An arginine stands out from a strand of the target, its long, positively charged side chain flanked by an alanine and an isoleucine. The target is a plasmid stabilization system protein from Caulobacterales, and the design set against it is a 71-residue helical minibinder.

Target sequence: MMAATHFIAGDSPRAARKFQATIRALLARIGDFPNMGVERPDLVRSPFRVSTVQGFPYLAIYHPSPMPPRIARILHGTQDLATILQSLP

Starting binder: MNFSTSERIVLARVYLDELKHYVKKGRKAQARGYYEYIRELAEEAYKTATPEQRKEIEEILREAEEAMKKL

A model of the two together, with the target as the first chain:
């Protein structure tokens, strides 16, 4: 969401509104079903979960335990995954 | 790596929409949670914001405060 949202928002108000609405819908689903995302121990430590951002090439990484659940990162496809994997101790 | 200033502002606006939604539904715990997240994003963004971004952050905070008064 973050870096890519800036690029989308800068070029098209309609695309920015669609992205924001999509993230809002994702937040609503995660609020109802905090564990709907999958654990990906290859990407992030427990208890973080990963969900897709429908219609965009992004993954949302979120912590399911807070009320409401907290989005920690929104990552572009394979480019950001390599960076996350390198954060292991 | 942490969010950029622009990323924090965008996320704060998404959280502001959620805050207003849960205030209308009377869901106090969710509304307070989003309010806290907005405050955190705004405080961090303010440290590195341009003058124009600071105006946007202040508007987001003002709207969040107004929504919370309706809770």
């Amino acid at each position: 969401m973050m870096a890519a949202t800036h690029f989308i928002a800068g070029d098209s108000p309609r695309a920015a509104r669609k992205f924001q609405a999509t993230i809002r819908a994702l937040l609503a689903r995660i609020g109802d079903f905090p564990n709907m995302g999958v654990e990906r121990p290859d990407l992030v430590r427990s208890p973080f979960r990963v969900s897709t951002v429908q219609g965009f090439p992004y993954l949302a990484i979120y912590h399911p335990s807070p009320m409401p659940p907290r989005i920690a990162r929104i990552l572009h496809g394979t480019q950001d995954l390599a960076t996350i994997l390198q954060s292991l101790p | 790596m942490n969010f950029s200033t622009s990323e924090r502002i965008v996320l704060a606006r998404v959280y502001l929409d959620e805050l207003k939604h849960y205030v209308k539904k009377g869901r106090k715990a969710q509304a307070r949670g989003y309010y806290e997240y907005i405050r955190e994003l705004a405080e961090e963004a303010y440290k590195t914001a341009t003058p124009e971004q600071r105006k946007e952050i202040e508007e987001i905070l003002r709207e969040a405060e107004e929504a919370m008064k309706k809770l």

That arginine is target R73. The site also includes the target's proline-rich loop from P66 to I71 and helical residues such as F7, F19, I23, R24 and L27. Every structure and binding judgment here comes from computation, not experiment. Mutations are always in the binder, and each variant is compared with the parent sequence, the best design up to that point. The starting binder has no reliably predicted position on the target.

## Variant 1: L11F/E18D

L11F/E18D ranks lower than the parent sequence. Both mutations lie in helix 1, where one swaps leucine for a larger aromatic ring and the other shortens an acidic side chain. Neither design docks with confidence, so contacts cannot explain the drop.

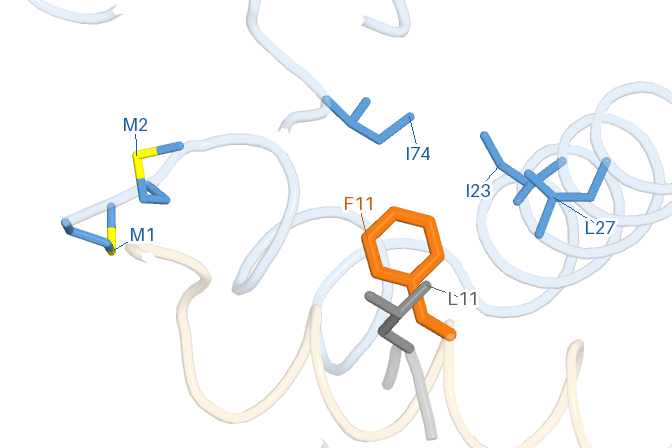
L11F is shown with the old side chain in gray, the new one in orange, and target M1, M2, I23, L27 and I74 in blue. Throughout, dashed lines are the polar contacts of just the one model drawn; a bond that most other predictions lack is treated as absent in the text.

## Variant 2: F3V/Y15R

With F3V/Y15R, the design is inferior by the score. It gives up aromatic rings in the N-terminal loop and helix 1 and adds a positive charge. Its placement remains uncertain, and neither mutation can be singled out.

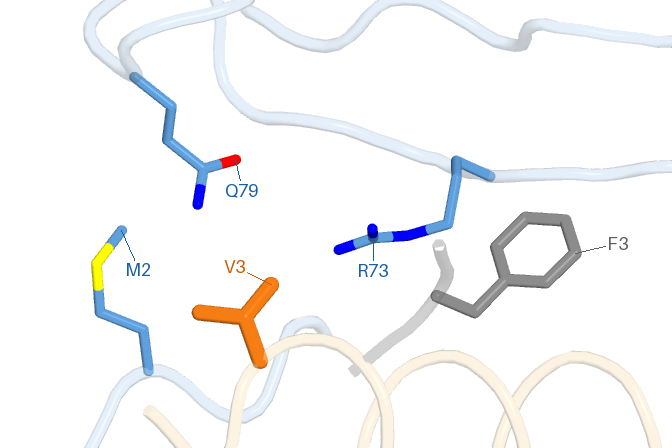
F3V appears near target M2, R73 and Q79, with the old binder laid onto the new pose.

## Variant 3: E7D/E40H

E7D/E40H is predicted to bind more weakly. The acid in helix 1 loses one carbon of reach, while the one in helix 2 becomes a mostly neutral ring. There is no dependable complex in which to trace either effect.

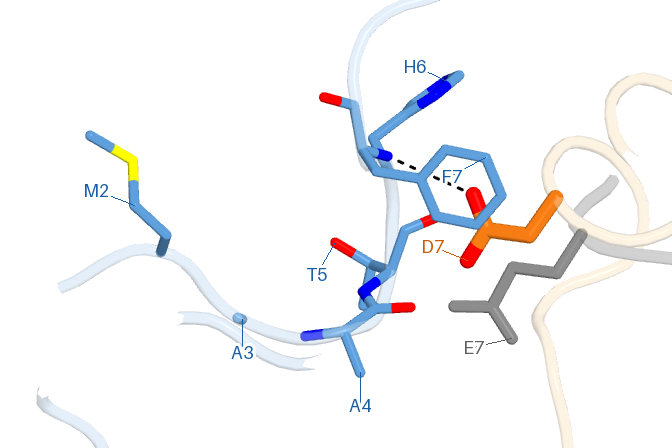
E7D is drawn beside target residues M2 through F7.

## Variant 4: F3M/L11F

Combining F3M and L11F also gives a lower rank. The loop loses a ring and helix 1 gains one, with both positions staying hydrophobic. This redistribution of bulk leaves the binder without a settled position.

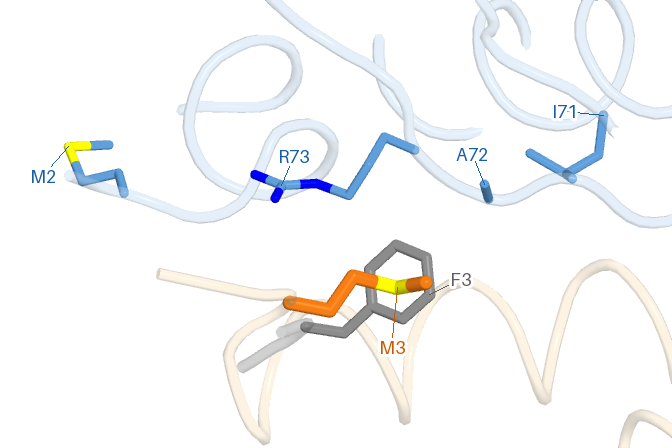
F3M is shown with target M2, I71, A72 and R73.

## Variant 5: V10Q/E40V

V10Q/E40V is inferior to the parent sequence by the score. A small hydrophobic residue in helix 1 turns polar, and a charged one in helix 2 turns hydrophobic. The docking is again too doubtful to supply a reason.

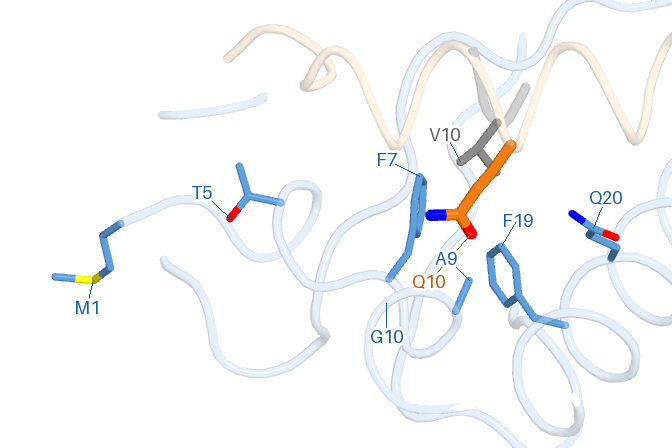
V10Q appears among target residues including F7, F19 and Q20.

## Variant 6: D17S/E18D

The neighboring mutations D17S/E18D rank lower. They remove one negative charge from helix 1 and draw another closer to the backbone, but there are no trustworthy contacts to compare. The starting binder remains the parent sequence.

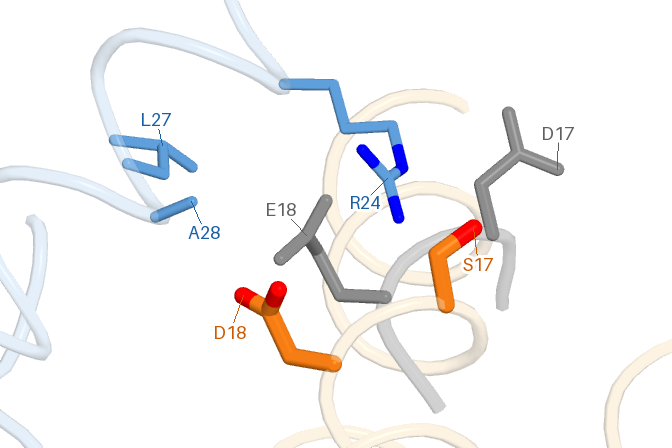
D17S and E18D are shown with target R24, L27 and A28.

## Variant 7: M1S

M1S is predicted to bind far more tightly. A small, polar serine replaces the hydrophobic methionine at the tip of the N-terminal loop, and the binder now takes a defined position on the target. S1 itself makes no consistent target contact, so a direct interaction does not explain the large gain. M1S is carried forward.

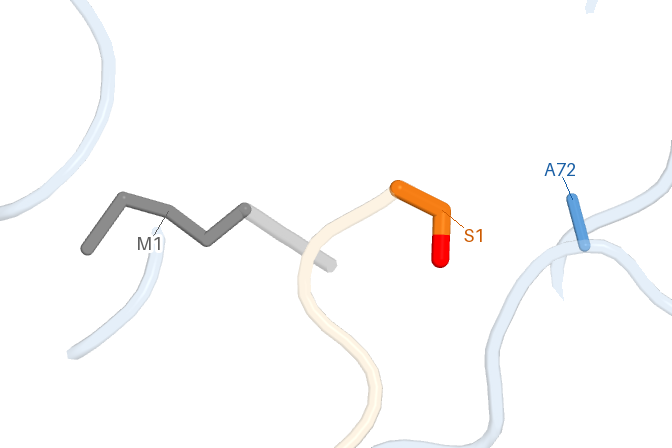
M1S is drawn near target A72, with the old binder superimposed on the new pose.

## Variant 8: F3M/H21D

F3M/H21D ranks far lower than the new parent sequence. In the loop, F3 rests against target A72 and R73, which M3 only grazes. Position 21 in helix 1 has marginal contact with target R24 before and after.

Binder V14 gains contact with target R24, but binder N2 loses its backbone hydrogen bond to target R73, and binder V10 and Y15 part from target F19 and R70, respectively. A looser hold on the strand may contribute, although the two mutations are not separated here.

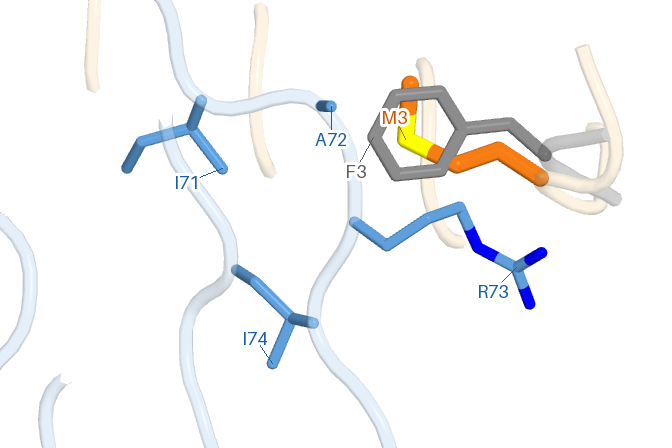
F3M is shown alongside target I71, A72, R73 and I74.

## Variant 9: V10F/A29Y

V10F/A29Y is superior by the score. In helix 1, V10 touches target A4, I8 and F19. The larger F10 keeps these and reaches target F7, Q20, I23 and I74, suggesting that the ring fills a mostly hydrophobic pocket better than valine does.

In helix 2, A29 has no stable partner, whereas Y29 lies against target M67 and hydrogen-bonds to its backbone. Binder V14 loses contact with target Q20. Either mutation could account for the gain, and both join the parent sequence.

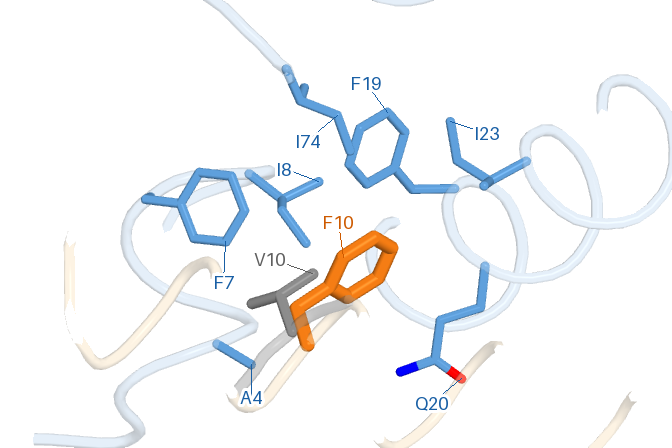
V10F is drawn with target A4, F7, I8, F19, Q20, I23 and I74.

## Variant 10: F3L/E7D

Predicted binding is far weaker with F3L/E7D. In the parent sequence, loop residue F3 leans on target R73. E7, in helix 1, forms a salt bridge with that arginine, contacts target F7 and hydrogen-bonds to the backbone of target I74. Although the substitutions preserve hydrophobicity and charge, the binder can no longer be placed reliably, perhaps because both disturb its attachment to the same strand.

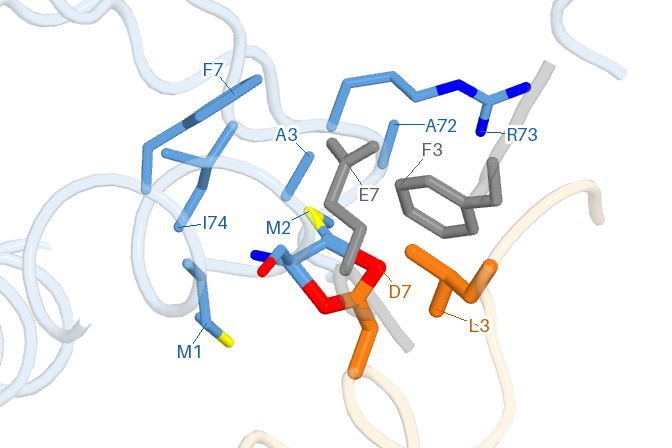
F3L and E7D appear with target residues including F7, A72, R73 and I74.

## Variant 11: F10M/Y37D

F10M/Y37D is far inferior by the score. Flexible methionine replaces the helix 1 ring that occupies the hydrophobic pocket. In helix 2, a short acid replaces Y37, which lies across target P68 and R70 and hydrogen-bonds to that proline's backbone. No convincing pose survives. Losing aromatic contact in both patches is a plausible cause, but the share due to each is unknown.

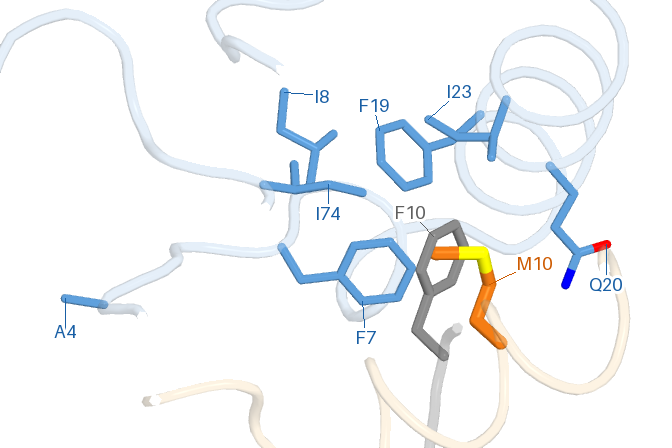
F10M is shown among target A4, F7, I8, F19, Q20, I23 and I74.

## Variant 12: E7D

On its own, E7D ranks far lower. The salt bridge to target R73, the hydrogen bond to target I74 and the packing against target F7 all disappear, leaving D7 to brush target M2, A3 and H6. The binder shifts: its E18 meets target A28, but its F10 leaves target I8 and I74, and its Y15 leaves target R70.

Since the charge is unchanged, the likely issue is reach. Glutamate's extra carbon appears to let the carboxylate engage both the arginine and the strand backbone.

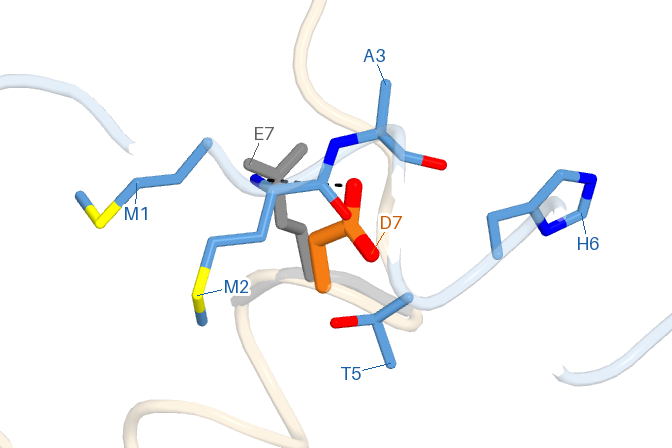
E7D is drawn near target M2, A3 and H6, with the old binder overlaid on the new pose.

## Variant 13: N2L/F3M

N2L/F3M, both in the N-terminal loop, is predicted to bind more tightly. N2's backbone hydrogen bond to target R73 gives way to a glancing contact from L2, while M3 rests on the arginine as F3 does. Binder S1 gains hydrogen bonds to target R73 and, through its own backbone, target S87. Binder I9 also meets target A3.

The loop seems to rearrange favorably as a unit. F3M also occurs in the lower-ranked variants 4 and 8, so methionine cannot be called beneficial in itself. Both mutations are carried forward.

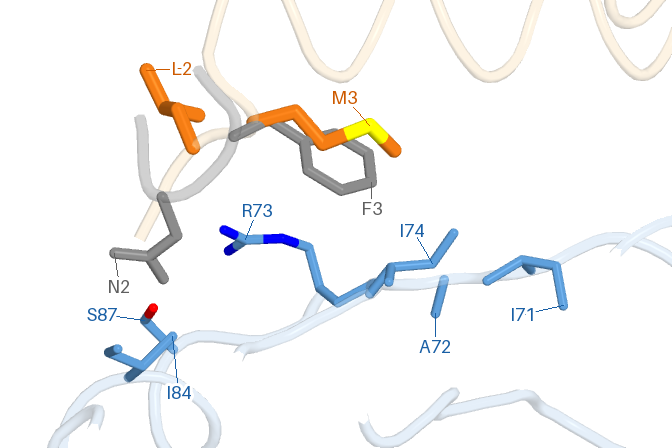
N2L and F3M are shown with target I71 through I74, I84 and S87.

## Variant 14: Y34L

Y34L is far inferior to the parent sequence by the score. From helix 2, Y34 covers target P68 and P69 and hydrogen-bonds to the latter's backbone. Leucine keeps only the contact with target P68. Binder S1 also loses its bond to target S87, and binder M3 and E7 stop packing against target R73.

New contacts from binder V14, Y15 and Y37 do not make up the difference. Tyrosine probably suits this loop because its flat face stacks on proline rings while its hydroxyl reaches exposed backbone.

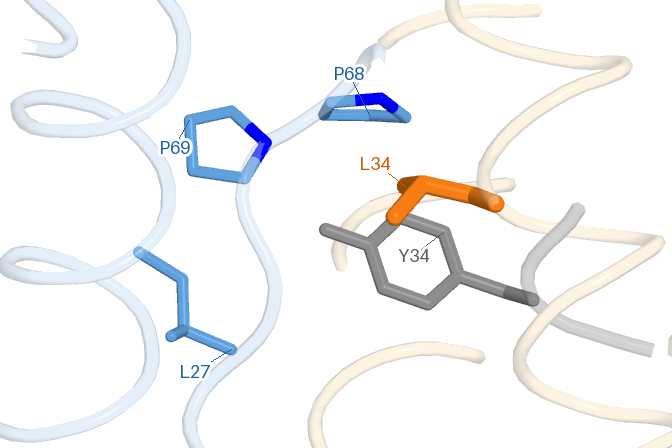
Y34L appears beside target L27, P68 and P69.

## Variant 15: L2E/Y15Q

The L2E/Y15Q variant ranks lower. Loop position 2 goes from a faint contact with target R73 to no steady partner. In helix 1, Y15 sits against target L27 and R70 and hydrogen-bonds to the backbone of target I71, whereas Q15 merely skims target L27 and P68.

The pose shifts, bringing binder V14 against target R24 and L27 and giving binder D17 a salt bridge to target R24, at the cost of contacts with target R73 and S87. Losing the tyrosine looks the likelier cause, though it is not isolated.

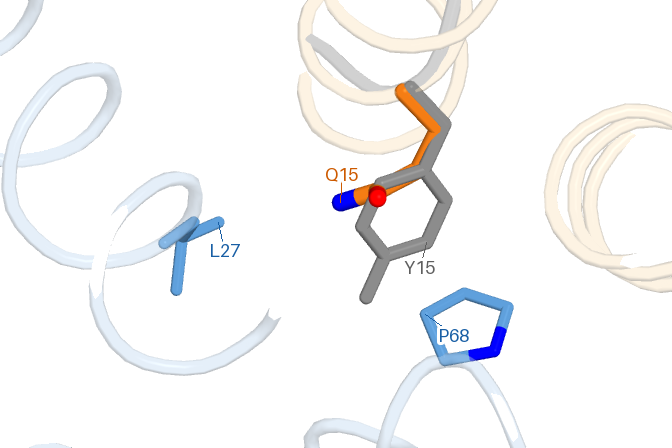
Y15Q is shown near target L27 and P68, with the old binder laid onto the new pose.

## Variant 16: Y15W/E56D

Y15W/E56D is predicted to bind far more weakly. W15 contacts target L27 and I71 but lacks tyrosine's hydrogen bond and its packing against target R70. In helix 3, E56 touches target A3 and bonds to its backbone, while the shorter D56 has no lasting contact. Binder V14 gains target L27, but the hold on target R73 loosens. Both substitutions keep the residue class yet lose a hydrogen bond to target backbone, which suggests that precise geometry matters.

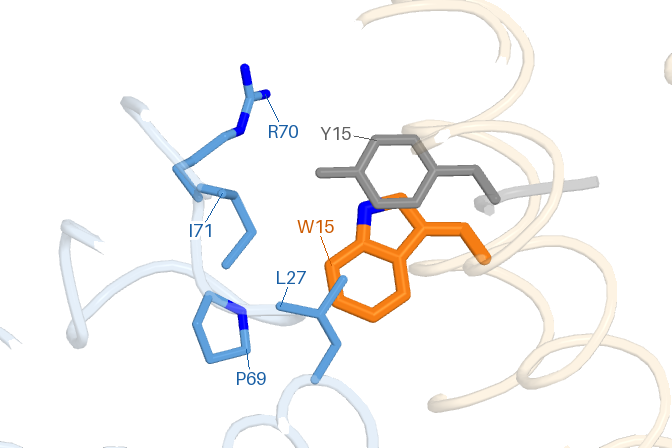
Y15W is drawn with target L27, P69, R70 and I71.

## Variant 17: Q30R/G33S

By the score, Q30R/G33S is inferior. The original helix 2 residues scarcely reach target P68. Both replacements press against it, and S33 hydrogen-bonds to the backbone of target M67. Other contacts form as well, but binder S1 and M3 lose interactions with target R73, and binder Y15 separates from target R70. Added bulk beside the target loop may displace more useful interactions elsewhere.

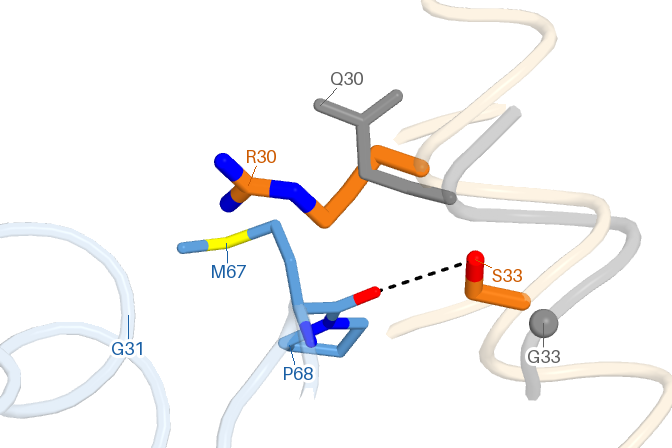
Q30R and G33S appear with target G31, M67 and P68.

## Variant 18: E18W

E18W ranks far lower than the parent sequence. E18, in helix 1, lies along target R24 and forms a salt bridge with it. With tryptophan there, the binder has no dependable placement. The lost charge pairing, the bulky ring or both could be responsible.

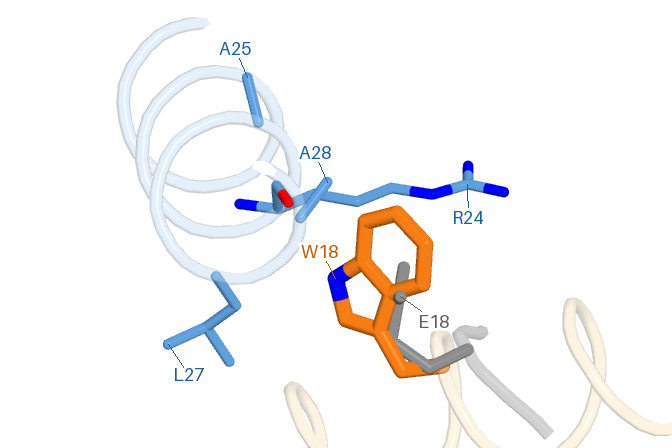
E18W is shown beside target R24, A25, L27 and A28.

## The best design and what the target favors

Variant 13 is the best design overall. It carries M1S/N2L/F3M/V10F/A29Y, ranks far higher than the starting binder and has a confidently predicted interface.

Final sequence: SLMSTSERIFLARVYLDELKHYVKKGRKYQARGYYEYIRELAEEAYKTATPEQRKEIEEILREAEEAMKKL

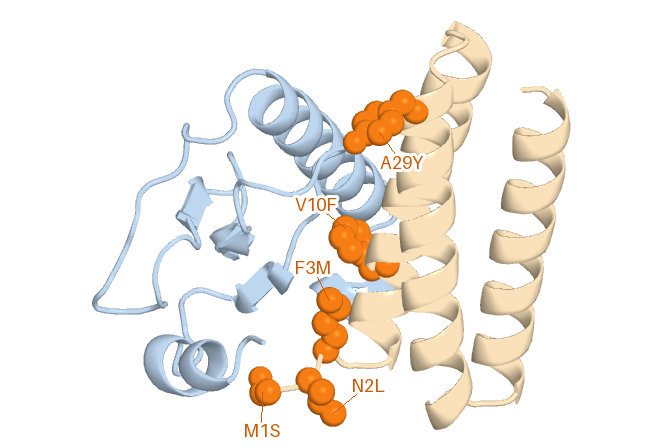
The final complex shows the target in pale blue and the binder in pale orange, with side chains that differ from the start as orange spheres.

The predictions favor a helix 1 with a hydrophobic center between two glutamates. Binder E7 reaches target R73 and the backbone of target I74, while binder E18 pairs with target R24. Between them, binder F10 occupies the pocket around target F7, F19, I23 and I74, supported by binder L11 and V14. Binder Y15 supplies both a ring and a hydrogen bond to the backbone of target I71.

Along the target's proline-rich loop, the favored side chain is tyrosine. Binder Y29, Y34 and Y37 each combine packing with a hydrogen bond to target backbone, although only Y34 is tested alone. Binder E40 adds a salt bridge to target R70, and binder E56 reaches target A3. At the binder's N-terminus, serine is strongly preferred to methionine, and L2 and M3 are favored as a pair.

The clearest changes to avoid, according to the predictions, are shortening binder E7, replacing Y34 with leucine and putting tryptophan in place of E18. Paired mutations also argue for caution in replacing binder F10, Y15, Y37 or E56, or enlarging positions 30 and 33. Extra contacts in one patch may not raise predicted affinity if they loosen the hold on target R73.